A nanobody against a DUF4440 domain-containing protein

The target is a DUF4440 domain-containing protein from Bacteroidota. Its site is mostly helical, a patch of hydrophobic side chains interspersed with charged and polar ones. All structures and binding effects described here are computed, not measured.

Target sequence: MDKIKITRENVVEAENKLFSAQLVSDVDILNQLLHDDLVALAPTGQILTKEMDLYAHKAKTMIIEDASTEIDNIEIMGDTALSIVTMTAKGKMMGTPIEGKFRYLRVWKRFDDTLKVIGASFMQLLD

Starting nanobody, numbered sequentially along the chain: EVQLVESGGGTVQPGGSLRLSCEVSGTGFRIYFMGWDRQAPGKQRELVATIFSNGFAIYADSVKGRFAISRDKDKNTVYLEMNNLKPEDTAVYYCDVYWEDLLTGRLYDSWGQGTQVTVSS

Computed backbone of the complex, before any changes:
Amino acid sequence: MDKIKITRENVVEAENKLFSAQLVSDVDILNQLLHDDLVALAPTGQILTKEMDLYAHKAKTMIIEDASTEIDNIEIMGDTALSIVTMTAKGKMMGTPIEGKFRYLRVWKRFDDTLKVIGASFMQLLD
Amino acid sequence: EVQLVESGGGTVQPGGSLRLSCEVSGTGFRIYFMGWDRQAPGKQRELVATIFSNGFAIYADSVKGRFAISRDKDKNTVYLEMNNLKPEDTAVYYCDVYWEDLLTGRLYDSWGQGTQVTVSS
Repeated sequence: MDKIKITRENVVEAENKLFSAQLVSDVDILNQLLHDDLVALAPTGQILTKEMDLYAHKAKTMIIEDASTEIDNIEIMGDTALSIVTMTAKGKMMGTPIEGKFRYLRVWKRFDDTLKVIGASFMQLLD
Repeated sequence: EVQLVESGGGTVQPGGSLRLSCEVSGTGFRIYFMGWDRQAPGKQRELVATIFSNGFAIYADSVKGRFAISRDKDKNTVYLEMNNLKPEDTAVYYCDVYWEDLLTGRLYDSWGQGTQVTVSS
């Protein structure tokens, strides 16, 4: 039985679903889109896990008040895809106002009929 | 579902120490993170500490260096070592757990009934 191959449209849909869930801190959707063993790198070099991401949304230590995204690139490699996304966001981190432009690299992998993030890195873009 | 049993509260003098514990029991669940909140009379409930399954911990600024959170993964138990206690640490301390129901995949937030910590001379 052939598995459904990843398409650009699949990755775009997954990215939009992730963004929408992040905007409203929909932890059930985030739980579905993030692989349990996800590893991510923060701009500080800190290694982040799925649990830590869910915590940030549940505890509201990261609140997104206004944001937009642009998908800069998608590269498909069999059952894996890389996406590069730039997010312009305004919000609060632990109550402190933050505003900036952030670029994400995300690694998506197909598990049966779904895409999950298995790796990510992000950085703040300088002007 | 899960059940939480907290213990270890009490009354101590300023500078004293207490150790809180919370055991989580039940079937068909997975714990993501565990922690402690507290609520003083007339004040809002606030985060004290959280610990993740990999042992990484987050603390409120007001307790950093004085409190230490740890967990025993085999027993689904979280501990809070509270040292150099101050009168402003007086509060009801609640164990909390963020967990997944393995049958449904849904995430839940559960709290215990709380344990009183009183710091007075």

At the outset, the binder's CDR1 reaches from target Asp36 to Lys58, CDR2 covers target Glu51, Met52 and Tyr55, and CDR3 meets target Val27, Asp28, Asn31, Leu54 and Lys58. Each step is compared with the baseline, the best design so far.

The thing to know about the first step, p.Asn54Trp + p.Gly105Trp, is that it weakens the predicted interaction. Binder Asn54 only grazes target Thr49 and Met52, while binder Gly105 makes a backbone hydrogen bond to target Asn31. The variant has no reliable pose, so crowding by either tryptophan is only a possibility.

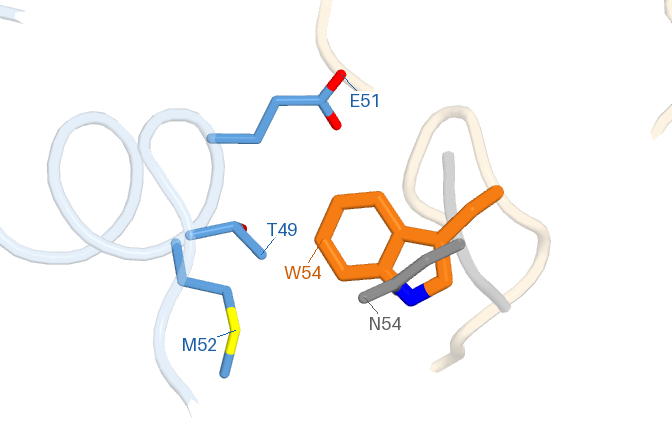
Binder p.Asn54Trp, with the old side chain gray, the new one orange, and target Thr49, Glu51 and Met52 blue. Throughout, dashed lines are the polar contacts of just the one model drawn; some don't hold up in repeat predictions, and the text doesn't count them.

Computed against the baseline, p.Tyr32Arg + p.Phe33Leu + p.Ile58Ala + p.Asp109Met is strongly negative for binding. The original residues together hydrogen-bond to target Asn31, pack against target Glu51, Leu54, Tyr55 and Lys58, and form a salt bridge with that lysine. The variant cannot be placed with confidence; lost packing and lost charge pairing may both contribute.

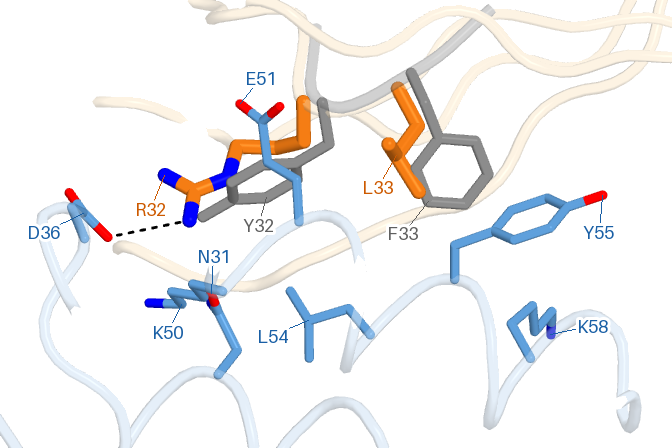
Binder p.Tyr32Arg + p.Phe33Leu, with target Asn31, Glu51, Leu54, Tyr55 and Lys58.

In the binder, p.Arg30Tyr is expected to lower affinity. Arg30 forms a salt bridge with target Asp36, which a neutral tyrosine cannot reproduce. That is the likely cost, although the variant's pose is uncertain.

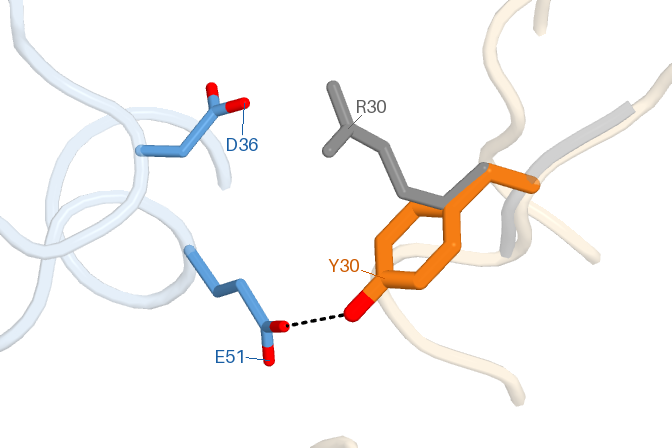
Binder p.Arg30Tyr, with target Asp36 and Glu51.

The main point about p.Ser53Leu + p.Asn54Ser is that it weakens the modelled interaction. Binder Ser53 hydrogen-bonds to target Glu51 through both backbone and side chain, whereas binder Asn54 is marginal. No dependable pose emerges, but removing the hydroxyl that faces the carboxylate is a plausible cause.

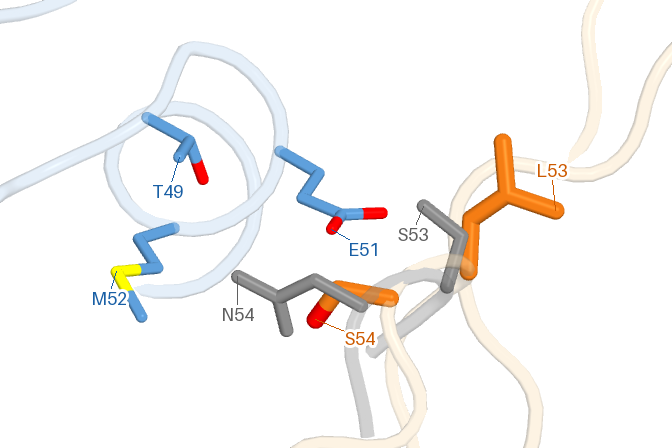
Binder p.Ser53Leu + p.Asn54Ser, with target Thr49, Glu51 and Met52.

Set against the baseline, p.Phe52Thr + p.Ile58Arg computes as strongly negative for binding. Binder Phe52 lies across target Glu51, Met52 and Tyr55, and binder Ile58 rests on the same tyrosine. A small polar residue and a charged one probably cover this surface poorly, though their placement is unresolved.

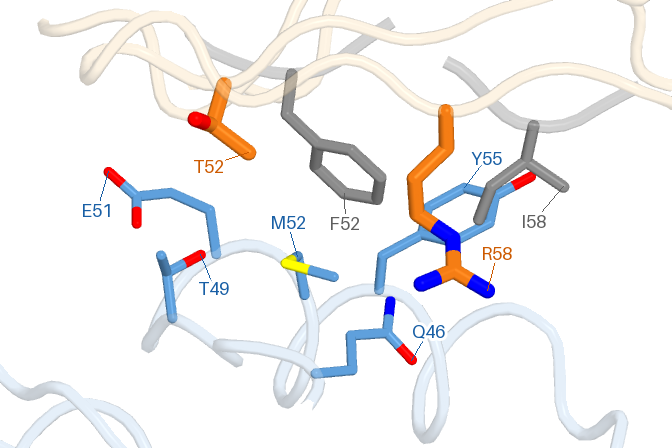
Binder p.Phe52Thr + p.Ile58Arg, with target Glu51, Met52 and Tyr55.

The pair p.Tyr32Arg + p.Thr50Asn is expected to raise affinity, and it becomes the baseline. Binder Arg32 keeps the hydrogen bond to target Asn31 and trades packing on target Glu51 and Leu54 for a salt bridge with Asp36, despite the like charge of target Lys50 nearby. Binder Asn50 packs against target Tyr55 as threonine does, and binder Phe33 gains contact with target Leu54. The new charge pair is an attractive explanation, but neither substitution is tested alone.

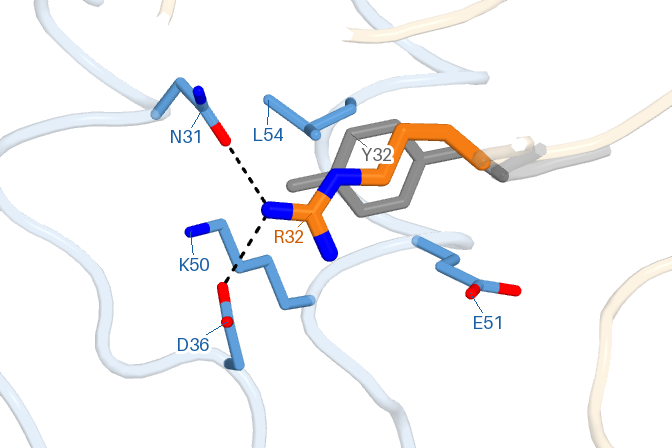
Binder p.Tyr32Arg, with target Asn31, Asp36, Lys50, Glu51 and Leu54.

The thing to know about p.Ile58Leu is that it leaves the predicted interaction about the same. Either isomer rests against target Tyr55, suggesting that the branching matters little. The baseline stands.

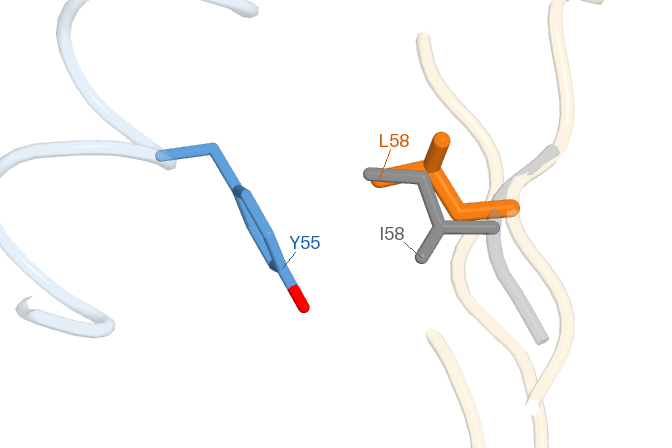
Binder p.Ile58Leu, with target Tyr55.

Computed against the baseline, p.Leu107Lys is strongly negative for binding. Binder Leu107 nestles against target Val27, Asn31 and Leu54, with a backbone hydrogen bond to target Asp28. This substitution alone leaves no credible pose, probably because a charged group is ill suited to that largely nonpolar patch.

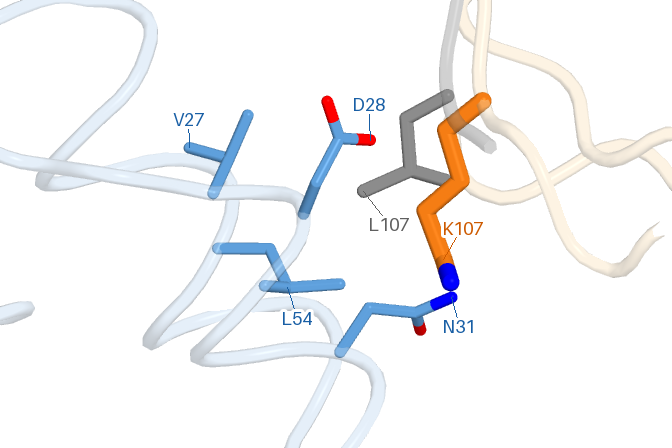
Binder p.Leu107Lys laid onto the earlier design's pose, with target Val27, Asp28, Asn31 and Leu54.

The combination p.Phe33Leu + p.Asp96Glu + p.Leu107Arg + p.Asp109Phe is expected to lower affinity sharply. It again puts a charge at binder position 107, and it removes both the ring that covers target Leu54, Tyr55 and Lys58 and the salt bridge from binder Asp109 to that lysine. Binder Asp96 only brushes the lysine at this stage. Without a trustworthy pose, these effects cannot be separated.

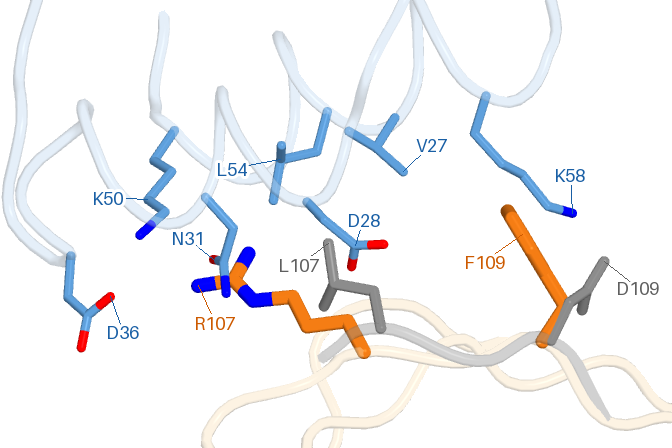
Binder p.Leu107Arg + p.Asp109Phe laid onto the earlier design's pose, with target Val27, Asn31, Leu54 and Lys58.

What matters about p.Gly105Ser is that it leaves the modelled interaction essentially unchanged. The hydrogen bond to target Asn31 persists, as befits a bond made by the backbone. The baseline keeps glycine.

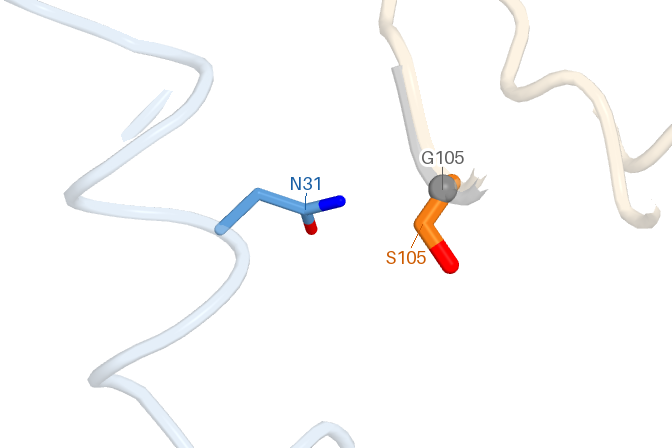
Binder p.Gly105Ser, with target Asn31.

Compared with the baseline, p.Arg32Tyr + p.Leu107His computes as strongly negative for binding. The reversion removes Arg32's salt bridge to target Asp36, while histidine offers a polar ring where leucine meets target Val27 and Leu54. Either could be responsible, and the new contacts cannot be assigned.

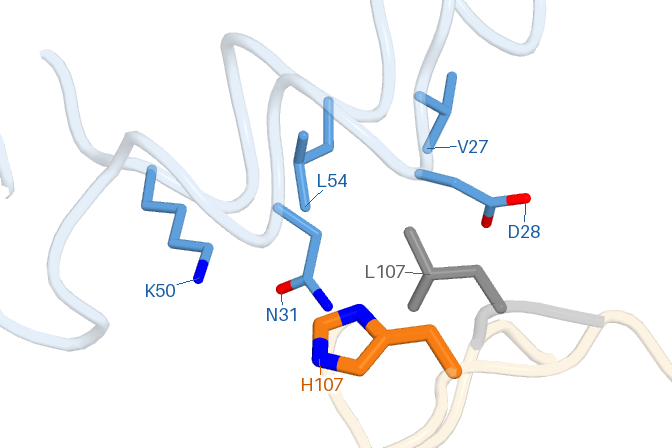
Binder p.Leu107His, with target Val27, Asp28, Asn31 and Leu54.

In the binder, p.Tyr98Phe is expected to raise affinity, and it is carried forward. The ring still packs against target Lys58 and now also reaches target Val27. Shedding the hydroxyl presumably lets it settle beside the nonpolar valine.

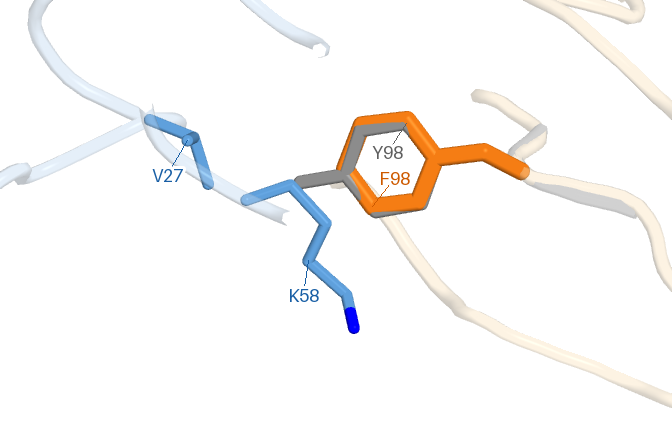
Binder p.Tyr98Phe, with target Val27 and Lys58.

The thing to know about p.Phe33Tyr + p.Leu107Met is that it greatly weakens the predicted interaction. Binder Tyr33 keeps target Tyr55 and Lys58 but loses Leu54, and binder Asp109 stops packing against that lysine. Binder Met107 retains the leucine's contacts and touches target Leu54, which Leu107 does not in this baseline. Such modest shifts do not fully explain so large a loss.

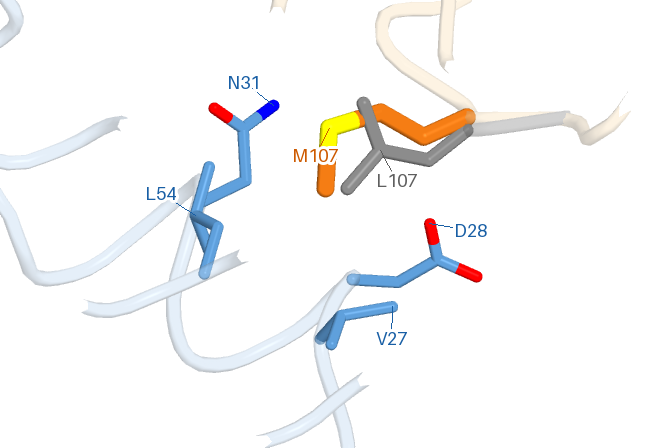
Binder p.Leu107Met, with target Val27, Asp28, Asn31 and Leu54.

Computed against the baseline, p.Phe56Asp + p.Ile58Leu + p.Leu103Ile + p.Gly105Lys is positive for binding, and all four substitutions are kept. Their own contacts are unchanged: binder position 56 rests on target Met52, position 58 on target Tyr55, position 105 keeps its backbone bond to target Asn31, and position 103 has no steady partner. Elsewhere, binder Glu100 gains a hydrogen bond to target Asn31. The benefit may therefore be indirect, and no single substitution can be credited.

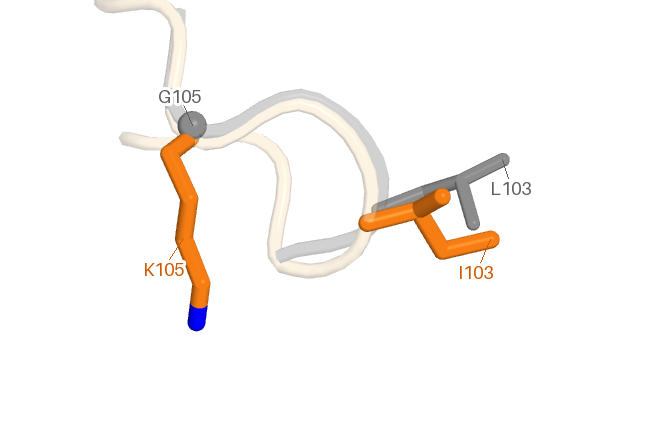
Binder p.Gly105Lys + p.Leu103Ile, with no target residue close enough to be drawn.

The pair p.Phe33Gln + p.Leu58Tyr is expected to lower affinity sharply. Binder Gln33 keeps target Tyr55 and hydrogen-bonds to target Lys58, but gives up packing on that lysine and on target Leu54. Binder Tyr58 leaves target Tyr55 and merely skims target Met94, and binder Glu100 loses its bond to target Asn31. Binder Arg32 gains packing and a salt bridge with target Glu51, and binder Asn50 a hydrogen bond to target Tyr55, yet these gains apparently cannot offset the losses.

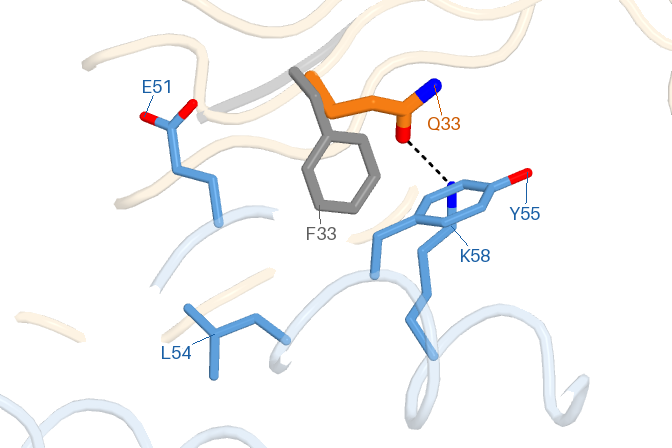
Binder p.Phe33Gln, with target Glu51, Leu54, Tyr55 and Lys58.

The main point about p.Phe33Ile + p.Asp96Ala is that it weakens the modelled interaction. Binder Ile33 reaches only target Tyr55, and alanine removes the salt bridge that binder Asp96 makes with target Lys58 in this baseline. Binder Arg32 gains packing on target Glu51 and binder Asn50 hydrogen-bonds to target Tyr55, but poorer coverage of target Leu54 and Lys58 probably outweighs this.

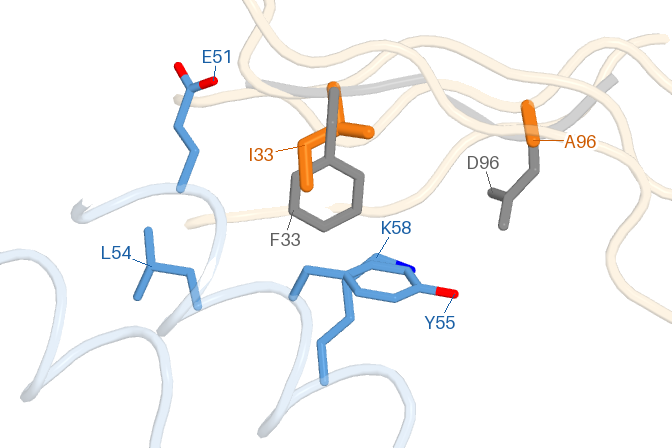
Binder p.Phe33Ile + p.Asp96Ala, with target Glu51, Leu54, Tyr55 and Lys58.

The best design carries p.Tyr32Arg + p.Thr50Asn + p.Phe56Asp + p.Ile58Leu + p.Tyr98Phe + p.Leu103Ile + p.Gly105Lys. It is predicted to bind far better than the start, with a confidently modelled interface.

Final sequence: EVQLVESGGGTVQPGGSLRLSCEVSGTGFRIRFMGWDRQAPGKQRELVANIFSNGDALYADSVKGRFAISRDKDKNTVYLEMNNLKPEDTAVYYCDVFWEDLITKRLYDSWGQGTQVTVSS

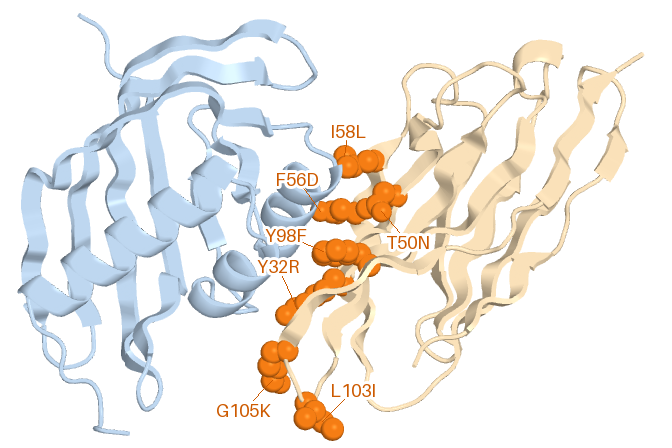
The whole final complex, target pale blue and binder pale orange, with side chains that differ from the start as orange spheres.

For this target, the predictions favor a hydrophobic centre: binder Phe33 over target Leu54, Tyr55 and Lys58, binder Phe52 over target Met52 and Tyr55, binder Phe98 against target Val27 and Lys58, and binder Leu107 against target Val27 and Leu54. Around it they favor complementary polar groups, with binder Arg30 and Arg32 facing target Asp36, binder Ser53 facing target Glu51, and binder Asp96 and Asp109 facing target Lys58. Binder Arg106 pairs with target Asp28 but is never varied. Single substitutions support the preferences at binder positions 30, 98 and 107; the others rest on combined changes.

Binder position 58 accepts isoleucine or leucine, and position 105, which bonds through its backbone, accommodates glycine, serine or lysine. The predictions discourage a positive charge at binder position 107, a ring hydroxyl at 98 and the removal of salt bridges. Every variant that replaces binder Phe33 also fares worse, always alongside other substitutions, even when it gains hydrogen bonds.